Nanobody substitutions against a Lachnospiraceae DUF3783 protein

A surface that mixes charge with grease is a difficult one to bind: covering its nonpolar side chains is favorable, but burying its charges without partners is costly. The site on this DUF3783 domain-containing protein from Lachnospiraceae poses that problem, with acidic and hydrophobic helical residues beside a strand bearing an arginine. Our binder is a nanobody. Every structure here is computed, and every verdict on binding is a prediction rather than a measurement.

Target sequence: MEQSKILLYNLKSAKGSKIEKLCKRLSIEVKHVVEEEYLNSIGNLAGTLEKKEDNQLNGRTEEAFQDEMFIMVNFTDSLLDQFLKEYRKTHIDSVSLRAIMTPNNQVWNSYELYHELCRERDAMKAFE

Starting nanobody: EVQLVESGGGLVQAGGSLRLSCVASGISLRHFATAWYRQPPGNERDWVATIRDDRTKYADSVKGRFTVSRDNAKNTLYLQMNSLEPEDTATYYCWDYLYVIWGQGTLVTVSS

Modelled complex:
């Protein structure tokens, strides 16, 4: 019933286009997040939460990050397996900042999620 | 509800061993990488070990002493800690890179 979505950040490139084509084949809705939306909660961007005014104050002075990132929304275990398998098979260059939206993190804004992913990025590069 | 719950911490003498467990609920650990981190008292959280599929990586300070493993059927991440040193004293946290979630932590105290 729930539509699977992916939120793309700084992926208006050839890599981003390949990701979009993959998502289209798998019936995953694509949203390109613009920096004016970074203060909205992840859930709001995904359509699962209503916008809250308090979120807009938390990052008002922070410059928009330029790193590639994507957030997977409403992925079942089987869709996640399929997406990851197809991603590898189509030889799309990796995006090191990636996450699944959860009830826990859907209340975060994009800056909060980005910073959490960046803290752990170095450890993951060894596996890339 | 989505959560990670660590257990197995405690007080142990230097040279001893402990095995930590991290049980996941509401998510599957098998899809991507999971890791152990630790936070020594009064310090920042430091990376300890990561497992992805059958590949493992360790911080230099724990190589040869610690082993990370994962049982996908039990949805559980493990850390076997041998030859413990006082410098290993920390709260140990489980982390999932894809779901971007921390556990609550389990305290390990290594006495000299």
């Amino acid at each position: 019933m729930e539509q699977s979505k992916i939120l793309l950040y700084n992926l208006k490139s050839a890599k981003g286009s390949k990701i979009e084509k993959l998502c289209k084949r798998l019936s995953i809705e694509v949203k390109h997040v613009v920096e004016e939306e970074y203060l909205n909660s992840i859930g709001n961007l995904a359509g699962t939460l209503e916008k809250k005014e308090d979120n807009q104050l938390n990052g008002r002075t922070e410059e928009a990050f330029q790193d590639e990132m994507f957030i997977m929304v409403n992925f079942t275990d089987s869709l996640l397996d399929q997406f990851l398998k197809e991603y590898r098979k189509t030889h799309i260059d990796s995006v090191s900042l990636r996450a699944i939206m959860t009830p826990n993190n859907q209340v975060w804004n994009s800056y909060e999620l980005y910073h959490e992913l960046c803290r752990e990025r170095d450890a993951m590069k060894a596996f890339e | 509800e989505v959560q990670l719950v660590e257990s197995g911490g405690g007080l142990v003498q230097a040279g001893g061993s402990l095995r930590l467990s991290c049980v996941a609920s509401g998510i599957s650990l098998r899809h991507f990488a999971t890791a152990w981190y630790r936070q020594p008292p009064g310090n920042e959280r430091d990376w300890v070990a990561t497992i992805r599929d059958d590949r493992t990586k360790y911080a230099d300070s724990v190589k040869g002493r610690f082993t990370v493993s994962r049982d996908n059927a039990k949805n559980t991440l493990y850390l076997q800690m041998n030859s413990l040193e006082p410098e290993d004293t920390a709260t140990y946290y489980c982390w999932d890179y894809l779901y971007v979630i921390w556990g609550q932590g389990t305290l390990v105290t290594v006495s000299s």

Numbering runs sequentially along each chain, without an antibody scheme. Each step makes substitutions in the nanobody and compares the variant with the parent, the best design so far. Only an improved variant replaces the parent.

We begin in CDR1 with H31->I + F32->Q. H31 hydrogen-bonds to target D77 and D81 and touches L80, while F32 rests on target R98 and M124. With this pair, the binder is predicted to hold the target much less firmly. I31 retains only L80, and Q32 finds no stable partner. Losing both the hydrogen bonds and the aromatic packing probably explains the drop.

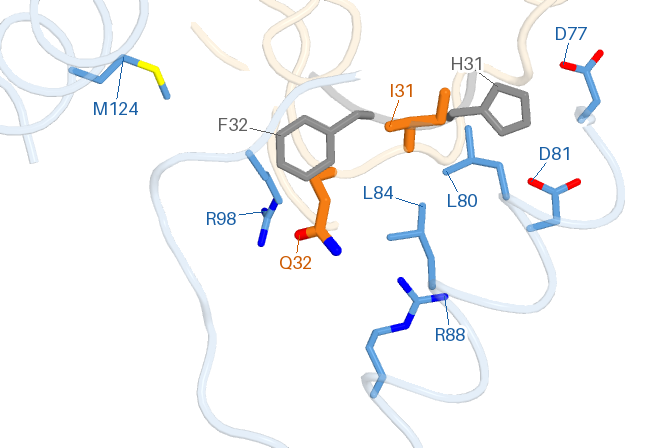
H31->I + F32->Q near target D77, D81, R98 and M124, with old side chains gray, new ones orange and target residues blue. Each close-up shows one of several predicted models, with close polar atoms joined by dashes; a bond that most other predictions lack is treated as absent in the text.

Next comes S28->N + W95->R. S28 in CDR1 hydrogen-bonds to target D77, and W95 in CDR3 lies against target E116 and E120. This variant is predicted to engage the target more strongly than the parent, and it becomes the new parent. N28 keeps the hydrogen bond, while R95 forms salt bridges with both glutamates. A positive charge plausibly suits this acidic patch better than an indole does, although the pairing leaves each substitution's share unknown.

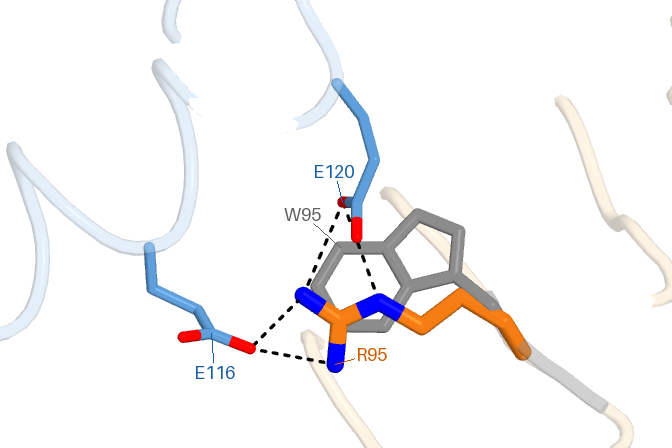
W95->R beside target E116 and E120.

H31->K + F32->D puts charges in place of the histidine bonded to target D77 and D81 and the phenylalanine on target R98 and M124. If we introduce them, the model shows looser binding. K31 makes salt bridges with both aspartates and D32 makes one with R98, but its contact with M124 is gone. Exposed salt bridges compete with water and may not repay the loss of a well-packed ring.

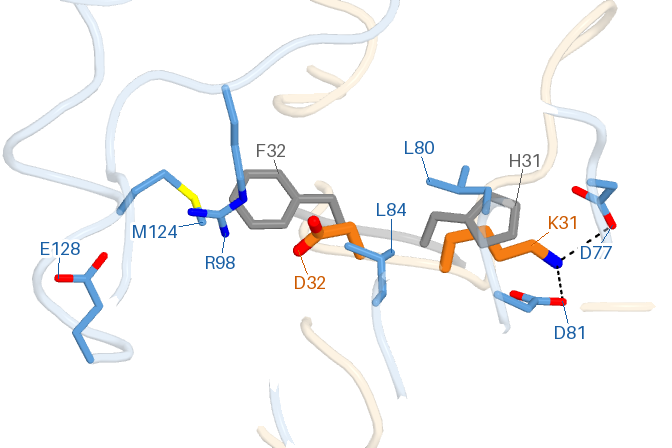
H31->K + F32->D near target D77, D81, R98 and M124.

H31->G + T50->K removes the side chain facing target D77, L80 and D81 and replaces a CDR2 threonine that touches target F127. The predicted effect on affinity is strongly detrimental. No reliable bound arrangement emerges, so contacts cannot explain the result. In general, glycine offers no side-chain packing, and lysine is costly to bury.

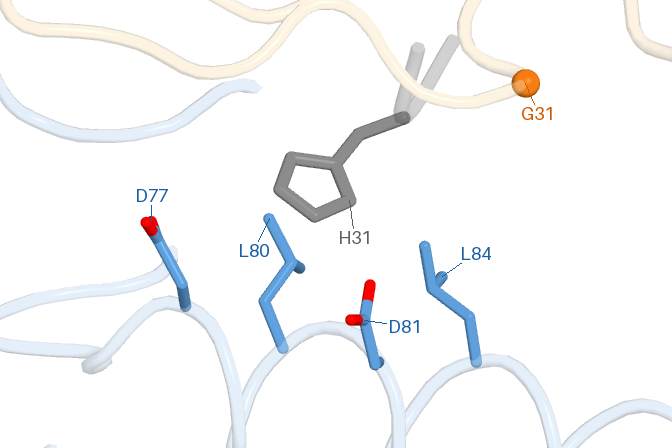
H31->G near target D77, L80 and D81.

In CDR3, Y97->N + Y99->L replaces one tyrosine lying on target E120 and M124 and another on target I100 and T102. With these substitutions, the modelled binder holds the target far less firmly. N97 only grazes the surface, and L99 makes a backbone hydrogen bond to target N105 without the former packing. The smaller side chains apparently cover too little of the target.

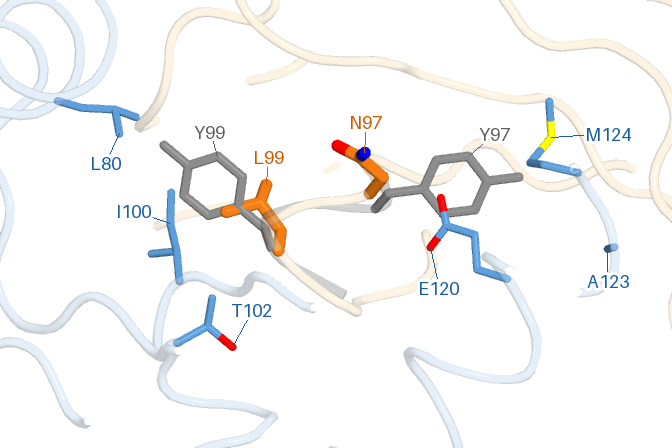
Y97->N + Y99->L near target I100, T102, E120 and M124.

Y97->N + L98->Y changes the tyrosine on target E120 and M124 along with a leucine that nestles against target R98, A99 and I100, pairing its backbone with that of I100. The variant is expected to engage the target much more weakly than the parent. Y98 keeps the backbone pairing, reaches target M72 and hydrogen-bonds to target R98, but N97 misses M124 and binder F32 shifts off R98. The additions seem not to offset that disruption.

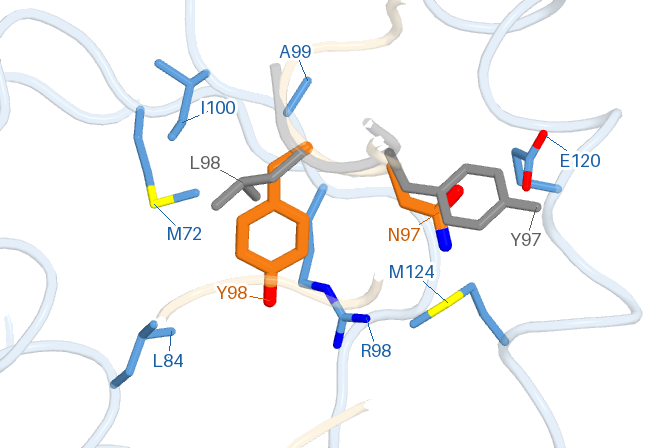
Y97->N + L98->Y near target M72, R98, I100 and M124.

Y97->P + L98->W alters the same residues, the tyrosine over target E120 and M124 and the leucine on the target strand. If we introduce this pair, we see far looser predicted binding. W98 reaches target M72 and L84, but P97 and binder A33 lose contact with M124, and binder F32 again leaves target R98. Proline's constrained backbone and tryptophan's bulk could each disturb the loops.

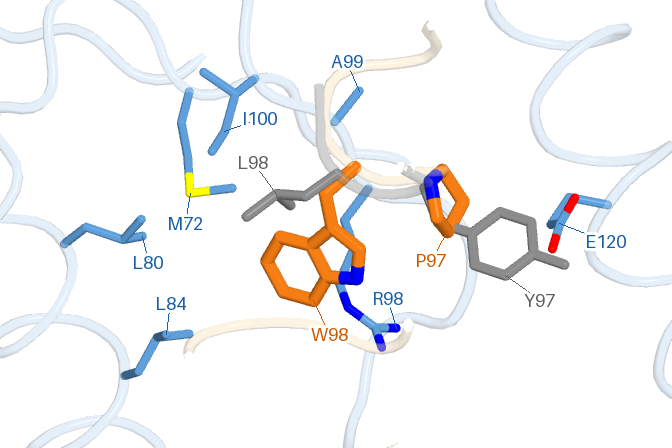
Y97->P + L98->W near target M72, L84, I100 and E120.

R30->Y + V100->K replaces a CDR1 arginine that forms salt bridges with target D77 and D81, and a CDR3 valine tucked against target W108, L113 and E116. The expected effect on affinity is severely detrimental. The complex cannot be placed with confidence. Plausibly the valine's largely nonpolar niche rejects a charge, though losing the arginine may also matter.

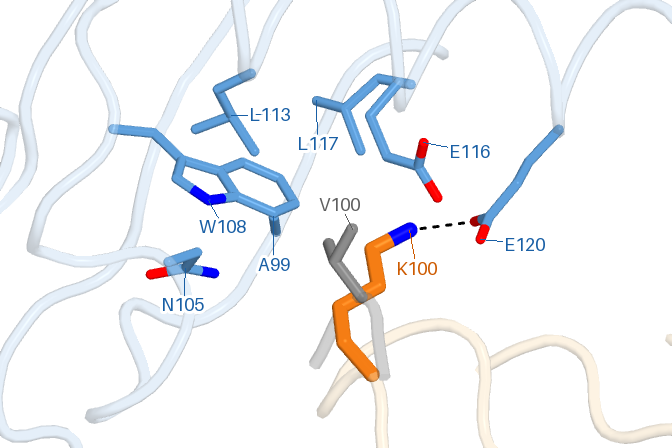
V100->K near target W108, L113 and E116.

R30->L + L98->T changes that same arginine, paired with target D77 and D81, and the leucine on target R98, A99 and I100. With both substitutions, the binder's predicted hold is much weaker. L30 makes no lasting contact, and binder H31 loses its bond to D77. T98 keeps the backbone pairing but no longer touches target R98. Leucine cannot pair with carboxylates, which probably contributes.

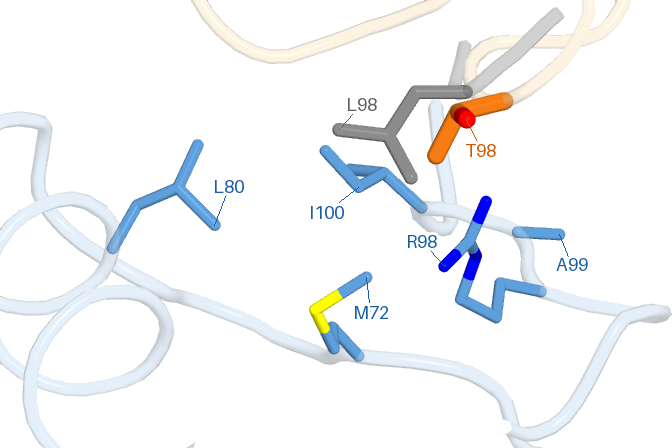
L98->T near target R98, A99 and I100.

Now consider H31->Y + R52->Y. H31 contacts target D77, L80 and D81. R52, in CDR2, touches target F127 and forms a salt bridge with E128, but sits near the like charge of target R98. This variant is predicted to engage the target far more strongly than the parent, and both tyrosines are carried forward. Y31 hydrogen-bonds to D81 and the D77 backbone while extending its packing to target L84. Y52 covers target M124 and F127. The E128 salt bridge goes, as does the one between binder R30 and D77. Broader packing and relief of repulsion probably outweigh those losses, though neither tyrosine is tested alone.

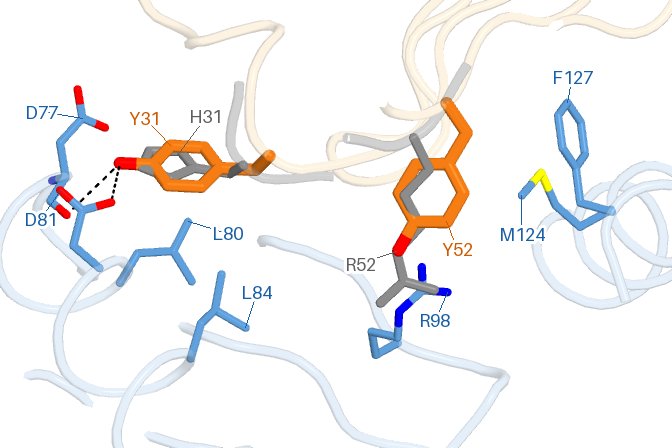
H31->Y + R52->Y near target D81, L84, R98, M124 and F127.

R95->Y + V100->N replaces the arginine bridging target E116 and E120 and the valine against target W108, L113 and E116. If we introduce these, the prediction is much looser binding, with no dependable bound structure to inspect. Removing a complementary charge and placing an amide in a greasy niche are both plausible causes.

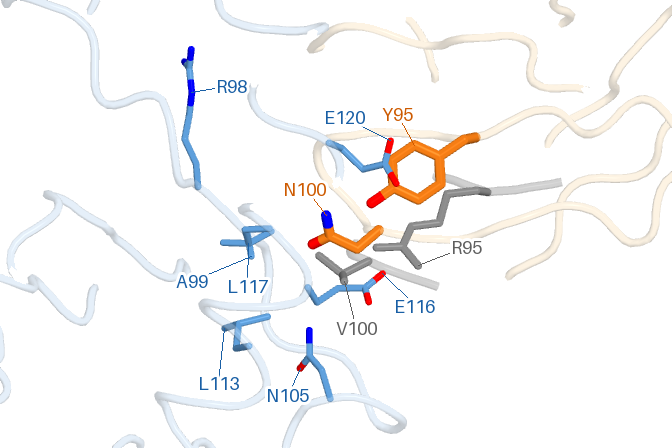
R95->Y + V100->N near target L113, E116 and E120.

T56->F + Y97->K changes a CDR2 threonine that only brushes target F127 and the tyrosine now spanning target E120, A123 and M124. The computed effect on affinity is strongly detrimental. F56 remains peripheral, while K97 loses A123 and forms no salt bridge with E120. A flexible lysine may be a poor replacement for a flat ring here, even beside an acid.

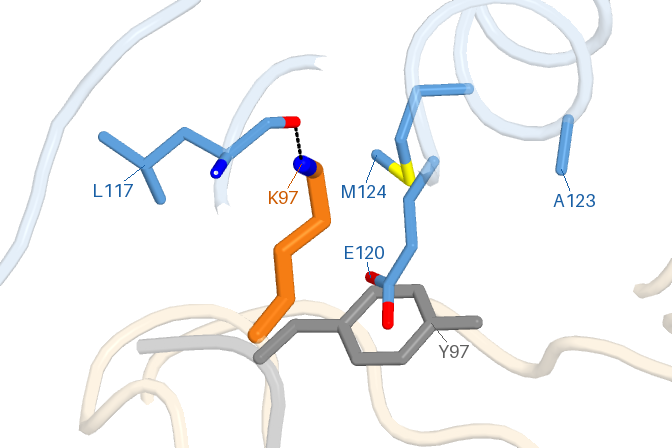
Y97->K near target E120, A123 and M124.

Y97->V + Y99->F replaces the tyrosine over target E120, A123 and M124 and the one over target I100 and T102. With this pair, the binder is expected to hold the target far less firmly, and its position on the target becomes uncertain. Because phenylalanine preserves the ring, the shorter valine is the likelier cause, but the hydroxyl of binder Y99 could matter too.

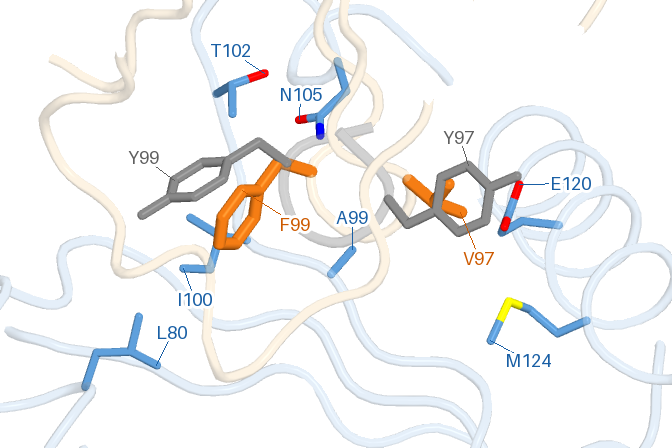
Y97->V + Y99->F near target I100, T102, E120 and M124.

K57->Y + R95->W changes a CDR2 lysine lying on target A126 and F127 and restores tryptophan where arginine pairs with target E116 and E120. The modelled variant engages the target much less strongly than the parent. Y57 touches only F127, and W95 lies against the glutamates without salt bridges. Their loss probably hurts, even though binder Y37 gains a hydrogen bond to E120.

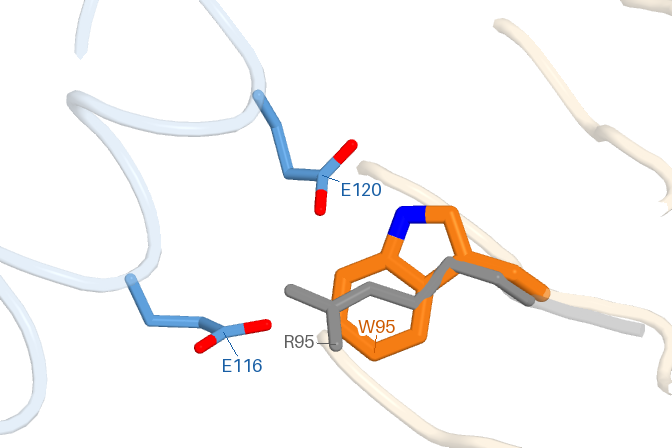
R95->W beside target E116 and E120.

A33->L + D96->L enlarges a CDR1 alanine touching target M124 and replaces a CDR3 aspartate that scarcely meets target E120. If we introduce both, we see far looser computed binding. There is no trustworthy complex whose contacts could say why. Leucine might crowd M124, or the aspartate might help shape its own loop.

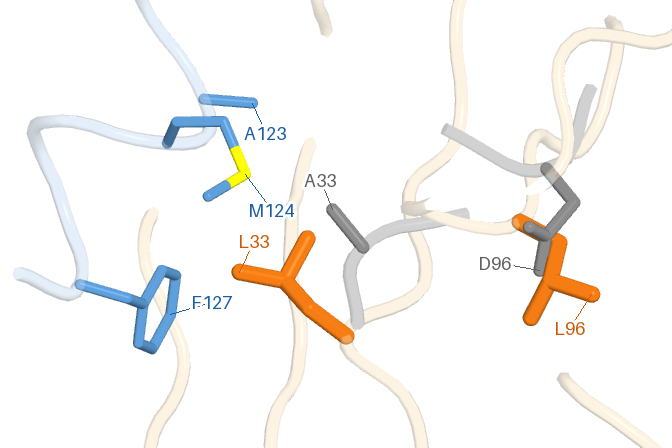
A33->L + D96->L near target A123, M124 and F127.

R30->K + R95->W replaces the arginine paired with target D81 and the one paired with target E116 and E120. The predicted effect on affinity is sharply detrimental. K30 hardly reaches D81, W95 touches only E120, and binder N28 loses its bond to target D77. Both acidic patches lose salt bridges, the likely cause; at position 30, retaining the charge does not retain the contact.

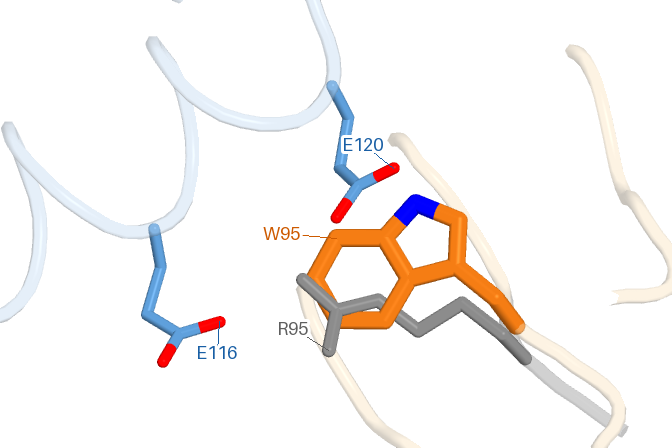
R95->W near target E116 and E120.

F32->W + Y99->R changes the ring on target R98 and M124 and the tyrosine that covers target I100 and T102 and bonds through its backbone to N105. With these substitutions, the binder is predicted to hold the target less firmly. W32 keeps its partners and adds target S96, while R99 keeps the packing but loses the N105 bond. Binder V2 also leaves target T102 and P103. A slight shift in fit may be responsible, but the contacts give no clear answer.

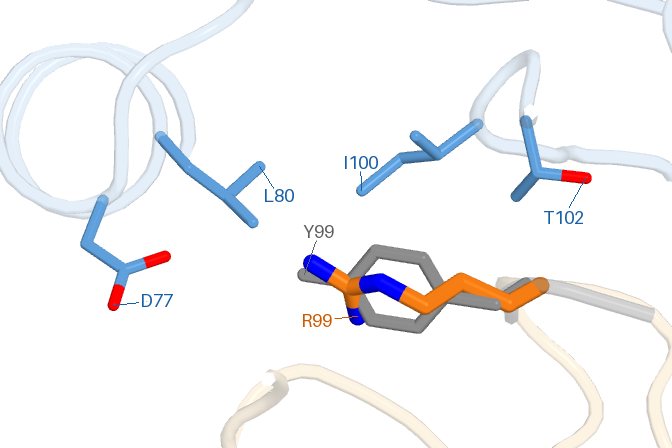
Y99->R near target I100 and T102.

F32->S + L98->I replaces the phenylalanine on target R98 and M124 and the leucine on target A99 and I100. The variant is predicted to engage the target far more weakly than the parent. S32 has no persistent contact, and I98 keeps its backbone pairing but loses A99. Binder R30 also parts from target D81. The missing ring probably matters, although isoleucine's different branching may contribute.

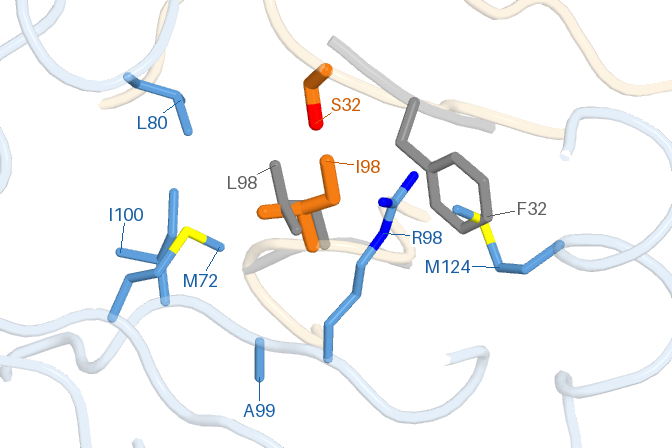
F32->S + L98->I near target R98, A99, I100 and M124.

The best design overall carries S28->N + H31->Y + R52->Y + W95->R. It is predicted to bind far better than the starting nanobody, with a confidently modelled interface.

Final nanobody: EVQLVESGGGLVQAGGSLRLSCVASGINLRYFATAWYRQPPGNERDWVATIYDDRTKYADSVKGRFTVSRDNAKNTLYLQMNSLEPEDTATYYCRDYLYVIWGQGTLVTVSS

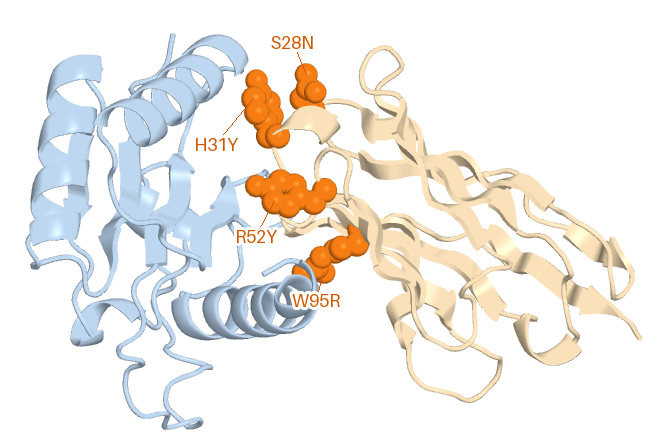
The whole final complex, with the target pale blue, the binder pale orange and side chains that differ from the start as orange spheres.

Since substitutions come in pairs, preferences at single positions remain inferences. At the target's acidic patches, the predictions favor arginine at binder position 95, facing E116 and E120, and at position 30, facing D81, with N28 bonding to D77. Where acids adjoin the target's L80 and L84, they favor tyrosine at binder position 31, which supplies both packing and hydrogen bonds. Around the target's M124 and F127, they favor the binder's aromatic F32, Y52 and Y97, with a small residue at position 33. Along the target's strand and neighboring residues, they favor keeping binder L98 with its backbone pairing, Y99 over target I100 and T102, and nonpolar V100 against target W108 and L113.

The predictions argue against trading these rings for small or charged side chains, making binder position 100 polar, or removing the arginines that meet target acids. They also suggest keeping binder position 52 uncharged near target R98. Overall, they favor a binder that pairs the target's acids while keeping the nonpolar surface between them covered.